Researcher: The target is a thioesterase from Xanthomonadales, possibly just one domain of it.

Its sequence is: MPVRWRDLDAFNHVNNSKYLSYLEEARLHWMLTVPGMGMDDHVAPVVAAAQLNYRRPITWPSEVVIELFVERLGNTSLTVGHRIVDAKDPQALYCDGHVIMVWIDRESGAAAPLPRPVRDACRAQ

The starting minibinder is: SPLLARFFFDENEPGTGYLIPNTPEGERLFRAFRRQLRRLNASGLSAAEKARIRARLARRYRRRVRRILERARRAQ

This is the structural model for those sequences.
Amino acid sequence: MPVRWRDLDAFNHVNNSKYLSYLEEARLHWMLTVPGMGMDDHVAPVVAAAQLNYRRPITWPSEVVIELFVERLGNTSLTVGHRIVDAKDPQALYCDGHVIMVWIDRESGAAAPLPRPVRDACRAQ
Amino acid sequence: SPLLARFFFDENEPGTGYLIPNTPEGERLFRAFRRQLRRLNASGLSAAEKARIRARLARRYRRRVRRILERARRAQ
Repeated sequence: MPVRWRDLDAFNHVNNSKYLSYLEEARLHWMLTVPGMGMDDHVAPVVAAAQLNYRRPITWPSEVVIELFVERLGNTSLTVGHRIVDAKDPQALYCDGHVIMVWIDRESGAAAPLPRPVRDACRAQ
Repeated sequence: SPLLARFFFDENEPGTGYLIPNTPEGERLFRAFRRQLRRLNASGLSAAEKARIRARLARRYRRRVRRILERARRAQ
């Protein structure tokens, strides 16, 4: 009995896509709340590494809370930890992990120090 | 680990997240907003009416969150 390609892709793709999409949206929204972000157009963050642990699938319809926290604050890098939990039950963990962000001077290609507003936002927490 | 931010996502509104302020005022504001969304979702209104009302509720919520964050920043 053949396994249909779309059934495997749809099952895996839906769960992984939702987690990745939620995490990307959360990081973007956080950076948009940082005062002065984007005033230095030639220094920008890139994602250097990511680790995600998929604990359980998110059942539909669902309400989730994404928690972002500082795991490590470096000179040119920031490790942002993630947790995706059920909005009604914080003990129900859907996903955890982290992303390492590095700031790059786009003109020189060299790593650059974290923008002051980003560093201040990480330390004020 | 210091908490950086918290965001609420509802799969009934994909691609839209809501910041939850880490203050007692912000937590109260978020709970009220979430109640409004749940009542709206459970209503018998059309999908178009729900979308319009949700957009209005979301704009008000985001504006109030911004004010909370600005006050917290100035108090540092």

Where does it sit?

Modeller: Its first strand pairs with the target strand around V64, I66 and L68, beside a helix carrying Y22, A26, H29 and W30. Every structure and binding effect here is computed, not measured. Each variant is compared with the template, the best design so far, and all mutations are in the binder.

Researcher: What about L4V+A5W? L4 nestles among target W30, L68, F69, V70 and C122, and A5 makes a backbone hydrogen bond to target L68.

Modeller: The calculation disfavors it. W5 takes over target W30, L68 and V70, while V4 meets E67. The strand seems to shift, and binder S1 and P2 lose their contacts.

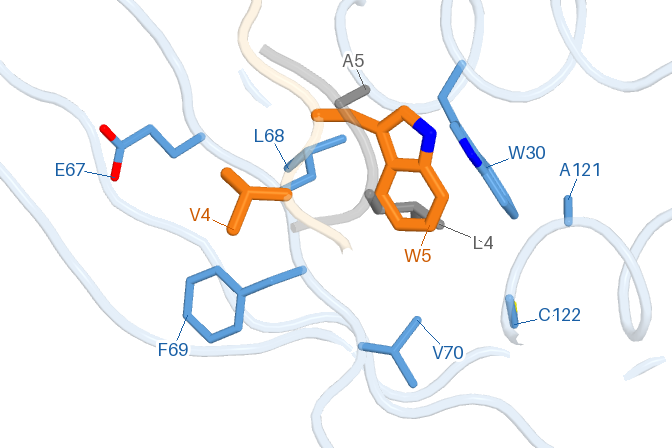
L4V+A5W near target W30, L68 and V70, with old side chains gray, new ones orange and target residues blue. Each close-up shows one of several predicted models, with close polar atoms joined by dashes; the text follows the consensus of the predictions, so the two can differ.

Researcher: And A5G+E11S? Besides A5's backbone bond, E11 has a salt bridge to target K18 and a backbone bond to S62.

Modeller: This variant is predicted to bind more tightly and becomes the template. Both backbone bonds survive. S11 gives up the salt bridge but touches target W60 and adds a hydrogen bond to S62's backbone. A small polar residue may suit this loop, though G5 could also contribute.

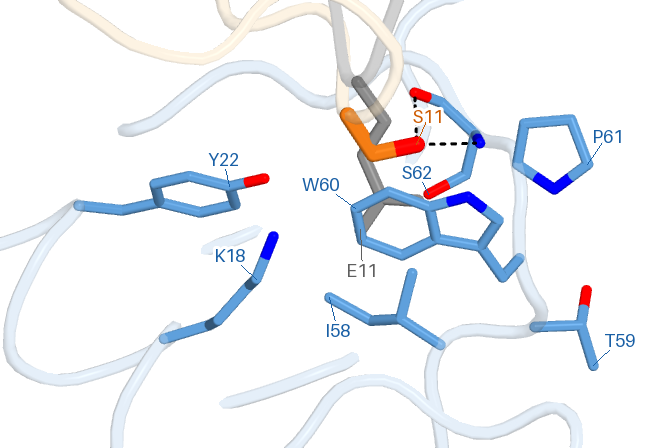
E11S beside target K18, W60 and S62.

Researcher: How does F7Y+R34W fare? F7 lies against target A26, H29, W30 and L68, and R34 forms a salt bridge with target E63.

Modeller: It is favored by the calculation, so both mutations carry forward. Y7 keeps the ring's contacts. W34 hydrogen-bonds to target E63 and also covers A87 and K88. That broader contact may help, but the mutations' effects cannot be separated.

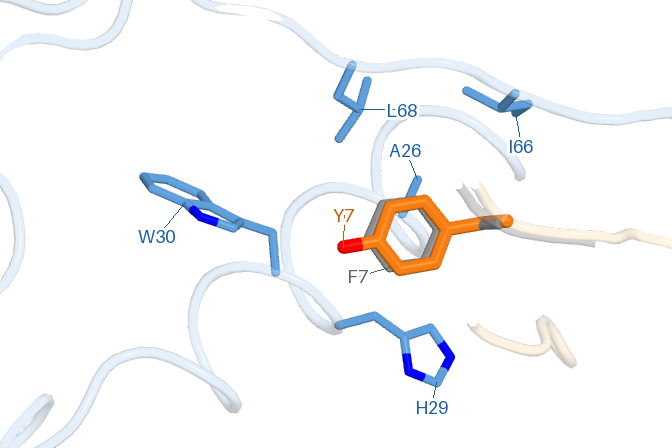
F7Y among target A26, H29, W30 and L68.

Researcher: What of P2Q+G17P? P2 touches target V70 and bonds to its backbone, while G17's backbone bonds to target H29.

Modeller: Predicted binding is about the same, and the template stays. Q2 adds hydrogen bonds to the backbone of target A121 and A124, and P17 rests against E25 and H29. These gains may merely offset the lost bond to H29.

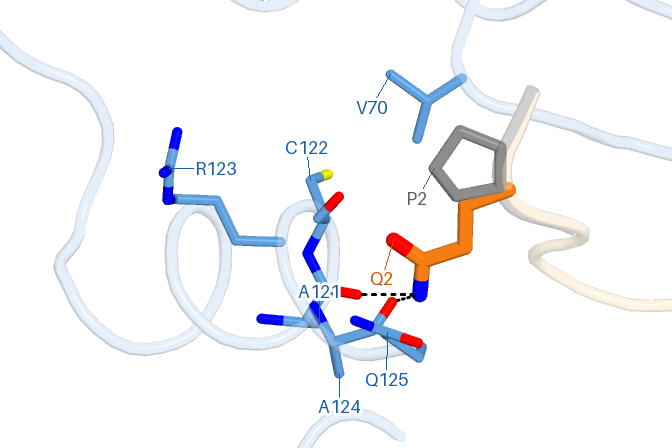
P2Q near target V70, A121 and A124.

Researcher: Consider L4R+D10S. L4's hydrophobic pocket now includes target V80, and D10 sits near the like-charged target E63.

Modeller: The pair is predicted to be very harmful. R4 bonds to target C122's backbone but abandons most of the pocket, and S10 only grazes S62 and E63. Losing the buried leucine probably outweighs any relief from repulsion.

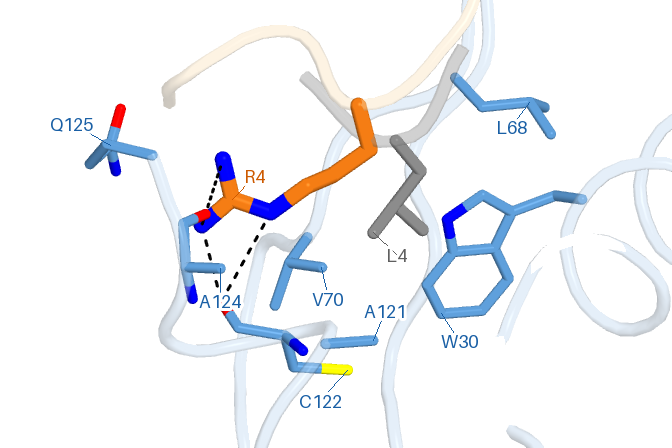
L4R near target W30, L68, V70 and C122.

Researcher: And L4D+G5Q? L4 fills that pocket, and G5 pairs with target L68's backbone.

Modeller: Much weaker binding is predicted. Q5 reaches target W30, but D4 hardly meets L68 and F69, and binder S1 and P2 lose their bonds to target V70. A short, charged side chain is probably ill suited to this greasy pocket.

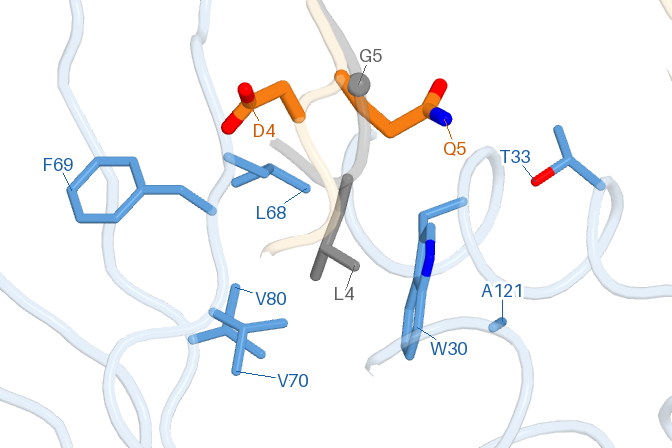
L4D+G5Q near target W30, L68 and F69.

Researcher: What about P2Q+E13D+G17P? P2 and G17 contact target V70 and H29 respectively, and E13 has no steady partner.

Modeller: The calculation favors it, making it the template. Q2 touches target C122 and P17 touches H29. Binder R6 gains a salt bridge to target E67, and Y7 a hydrogen bond to W30's backbone. Since P2Q+G17P alone was neutral, E13D appears to tip the balance, yet D13 has no steady contact to explain why.

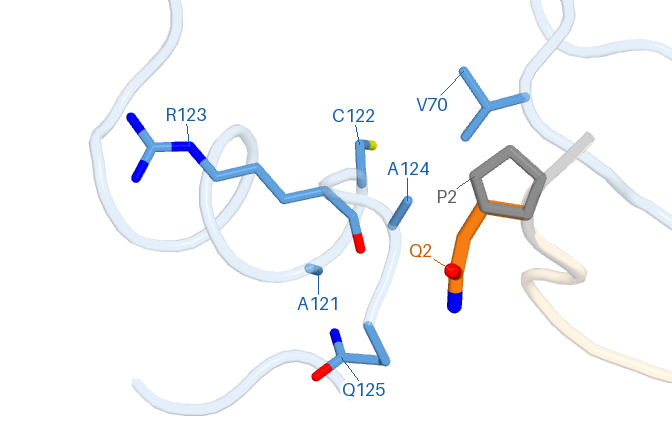
P2Q beside target V70 and C122.

Researcher: How about S1G+D10Y? S1 touches target F69 and bonds to V70's backbone, while D10 lies against target E63.

Modeller: That is predicted to bind more weakly. Y10 meets target S62 and E63, but G1 is left with glancing contacts, and binder R6 loses its salt bridge. Losing the serine's hold may matter, although either mutation could be responsible.

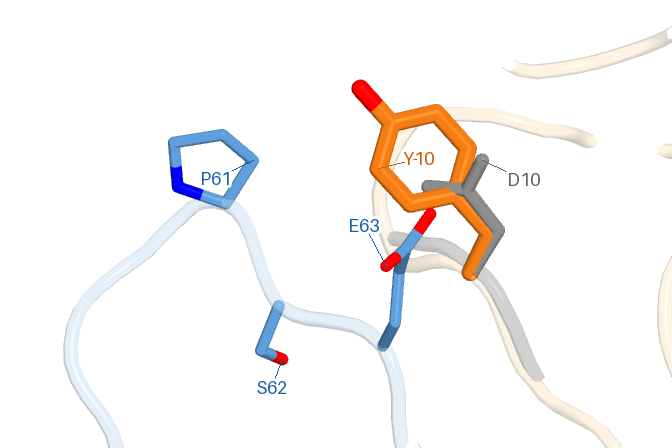
D10Y beside target S62 and E63.

Researcher: Take R6N+P17S+W34H. R6 has its salt bridge to target E67, P17 rests on H29, and W34 spans E63, A87 and K88.

Modeller: The calculation strongly disfavors it. S17 hydrogen-bonds to target H29, but N6 cannot form the salt bridge, H34 no longer reaches K88, and Y7's bond to W30 disappears. Several losses may add up.

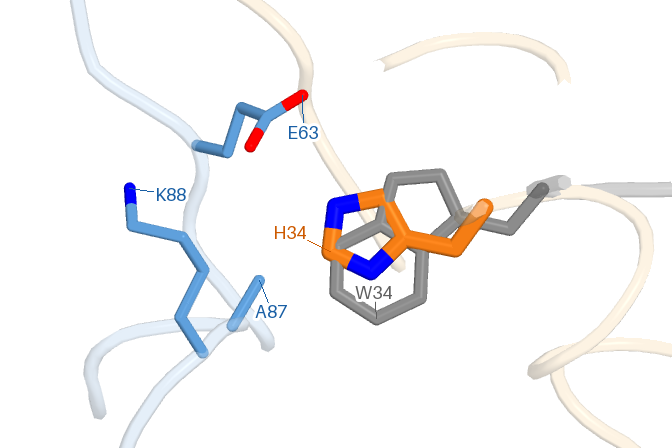
W34H near target E63, A87 and K88.

Researcher: And Q2Y+Y7F? Q2 contacts target V70 and C122, while Y7 lies along the target helix, hydrogen-bonded to W30's backbone.

Modeller: This is predicted to be harmless but no gain, so the template stands. Y2 spreads over target V70, C122, R123 and A124. F7 keeps the ring contacts without the hydroxyl's bond, suggesting that the hydroxyl is dispensable, unless Y2 compensates.

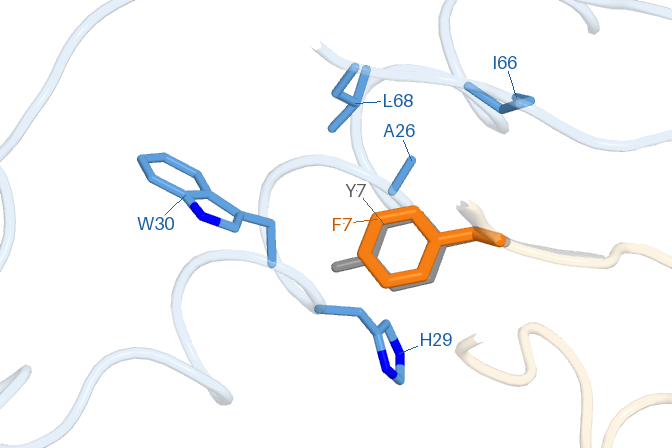
Y7F beside target H29, W30 and L68.

Researcher: What happens with D10F+R73L? D10 adjoins target E63, and R73 just brushes target P35.

Modeller: It is heavily disfavored by the calculation, which finds no reliable placement for the binder. There are therefore no trustworthy contacts to explain the result or assign it to either mutation.

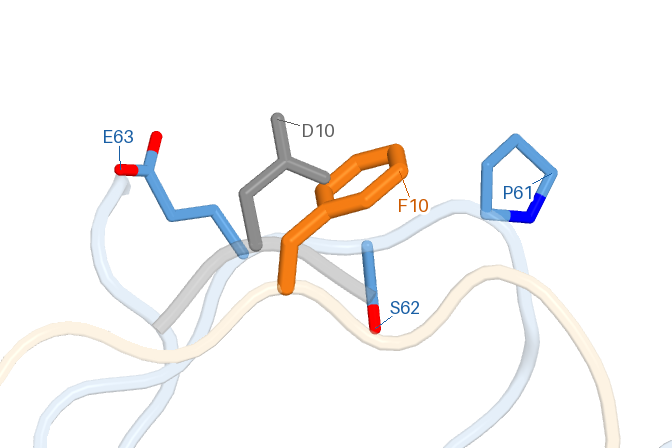
D10F with target P61, S62 and E63.

Researcher: Consider Y7I+F8Y+G15D. Y7 contacts target A26, H29, W30 and L68, F8 touches E63 and A87, and G15 has no steady partner.

Modeller: These are predicted to bind far more weakly. Y8 adds a hydrogen bond to target E63 and D15 finds no steady partner, while I7 retains only A26 of the ring's neighbours. A branched side chain probably cannot cover the surface that an aromatic ring does.

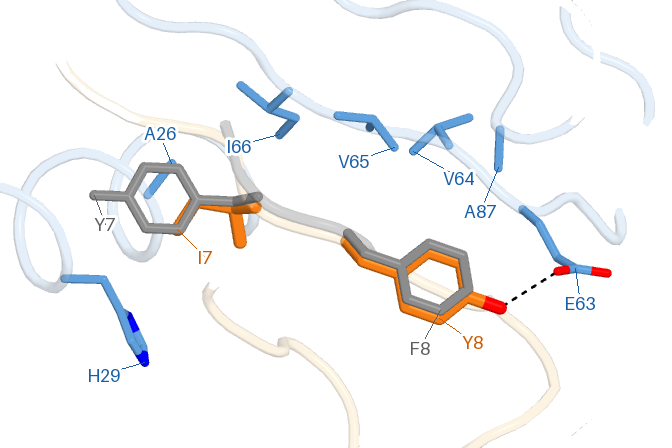
Y7I+F8Y near target A26, H29, E63 and A87.

Researcher: How does Q2H+R6I do? Q2 contacts target V70 and C122, and R6 pairs with target E67's charge.

Modeller: The calculation is essentially indifferent, and neither mutation is kept. H2 preserves the backbone bond to target V70, and I6 still touches E67. The salt bridge thus seems optional.

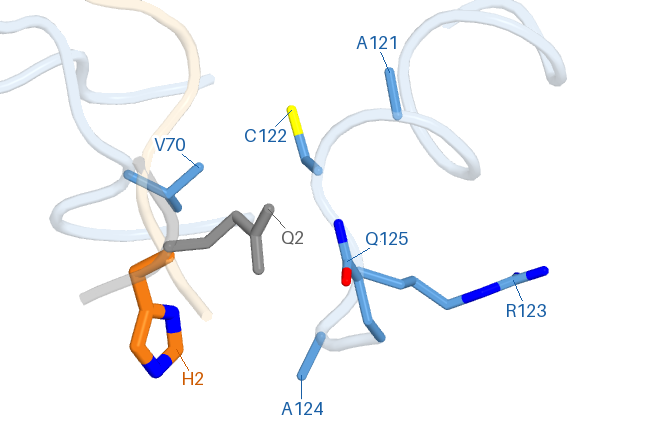
Q2H near target V70 and C122.

Researcher: And L4F+W34I? L4 occupies the pocket by target W30 and V80, while W34 covers E63, A87 and K88.

Modeller: Predicted binding becomes much weaker. F4 keeps most pocket contacts, exchanging target C122 for Q125, whereas I34 loses steady contact altogether. The missing tryptophan is a plausible cause, though phenylalanine may also fit less well.

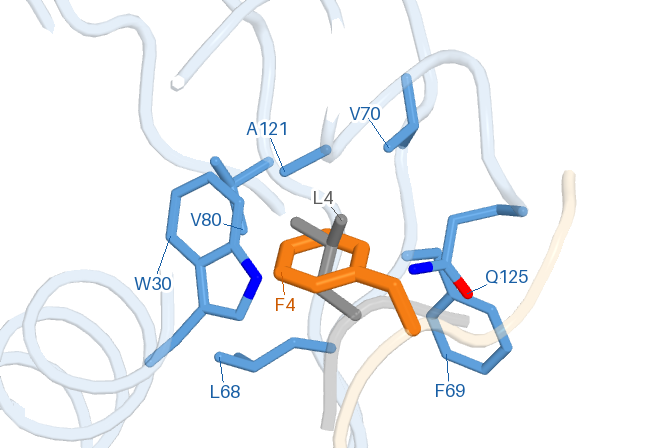
L4F among target W30, L68, V80 and Q125.

Researcher: What about F9W+I20W? F9 sits among target Y22, E25, A26 and I66, and I20 touches target V65.

Modeller: This pair is predicted to do considerable harm. W20 still meets target V65, but W9 lies against Y22 and V64, losing E25, A26 and I66. Tryptophan may be too bulky for the space between helix and strand.

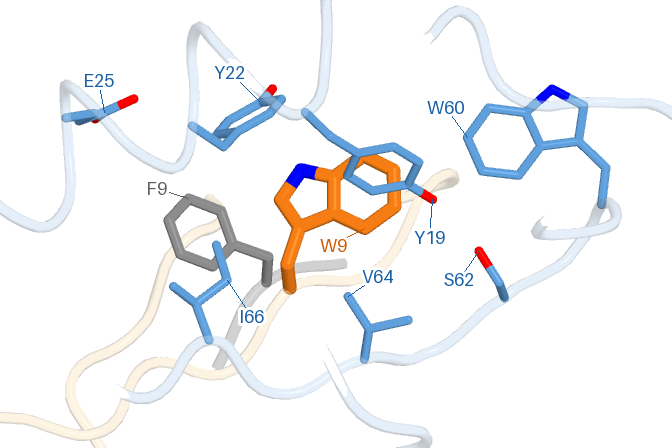
F9W near target Y22, E25, V64 and I66.

Researcher: And Y7F+S11R? Y7 bonds to target W30's backbone, and S11 touches W60 and bonds to S62.

Modeller: The variant is disfavored by the calculation. F7 again keeps its ring contacts without the hydroxyl's bond. R11 moves to target P61 and E63, losing W60 and the bonds to S62. Since Y7F was tolerated alongside Q2Y, S11R is the likelier cause.

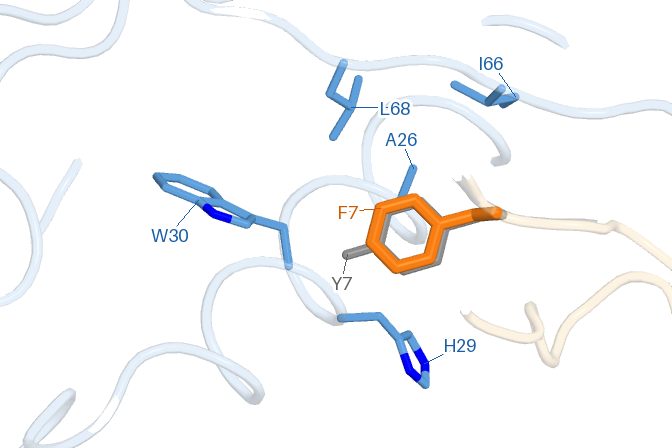
Y7F near target A26, H29 and W30.

Researcher: Which design is best overall?

Modeller: The one carrying P2Q+A5G+F7Y+E11S+E13D+G17P+R34W. It is predicted to bind much more tightly than the start, with a confidently modelled interface.

Its sequence is: SQLLGRYFFDSNDPGTPYLIPNTPEGERLFRAFWRQLRRLNASGLSAAEKARIRARLARRYRRRVRRILERARRAQ

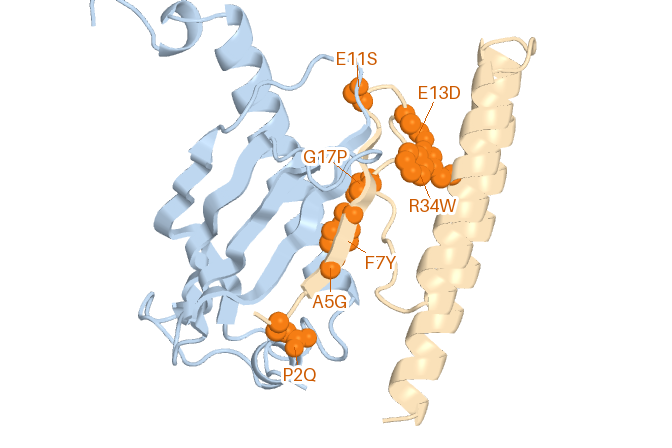
The final complex, target pale blue and binder pale orange, with side chains that differ from the start as orange spheres.

Researcher: So what does this target want from a binder?

Modeller: The predictions favor a strand paired with the target backbone at V64, I66 and L68, with flanking bonds to S62 and V70. Along it, they favor binder L4 in the hydrophobic pocket, tyrosine or phenylalanine at 7 against the target helix, and F9 between that helix and strand. Small residues at binder 5 and 11 and tryptophan at 34, over target E63, A87 and K88, also belong to favored variants. Binder position 2 appears tolerant, and the salt bridge from 6 optional.

They argue against charge at binder 4, losing the ring at 7, extra bulk at 9, arginine at 11 and smaller residues at 34. Every variant replacing binder D10 is also disfavored, despite its like-charged neighbour. Since the mutations come in combinations, these preferences for individual positions remain inferences.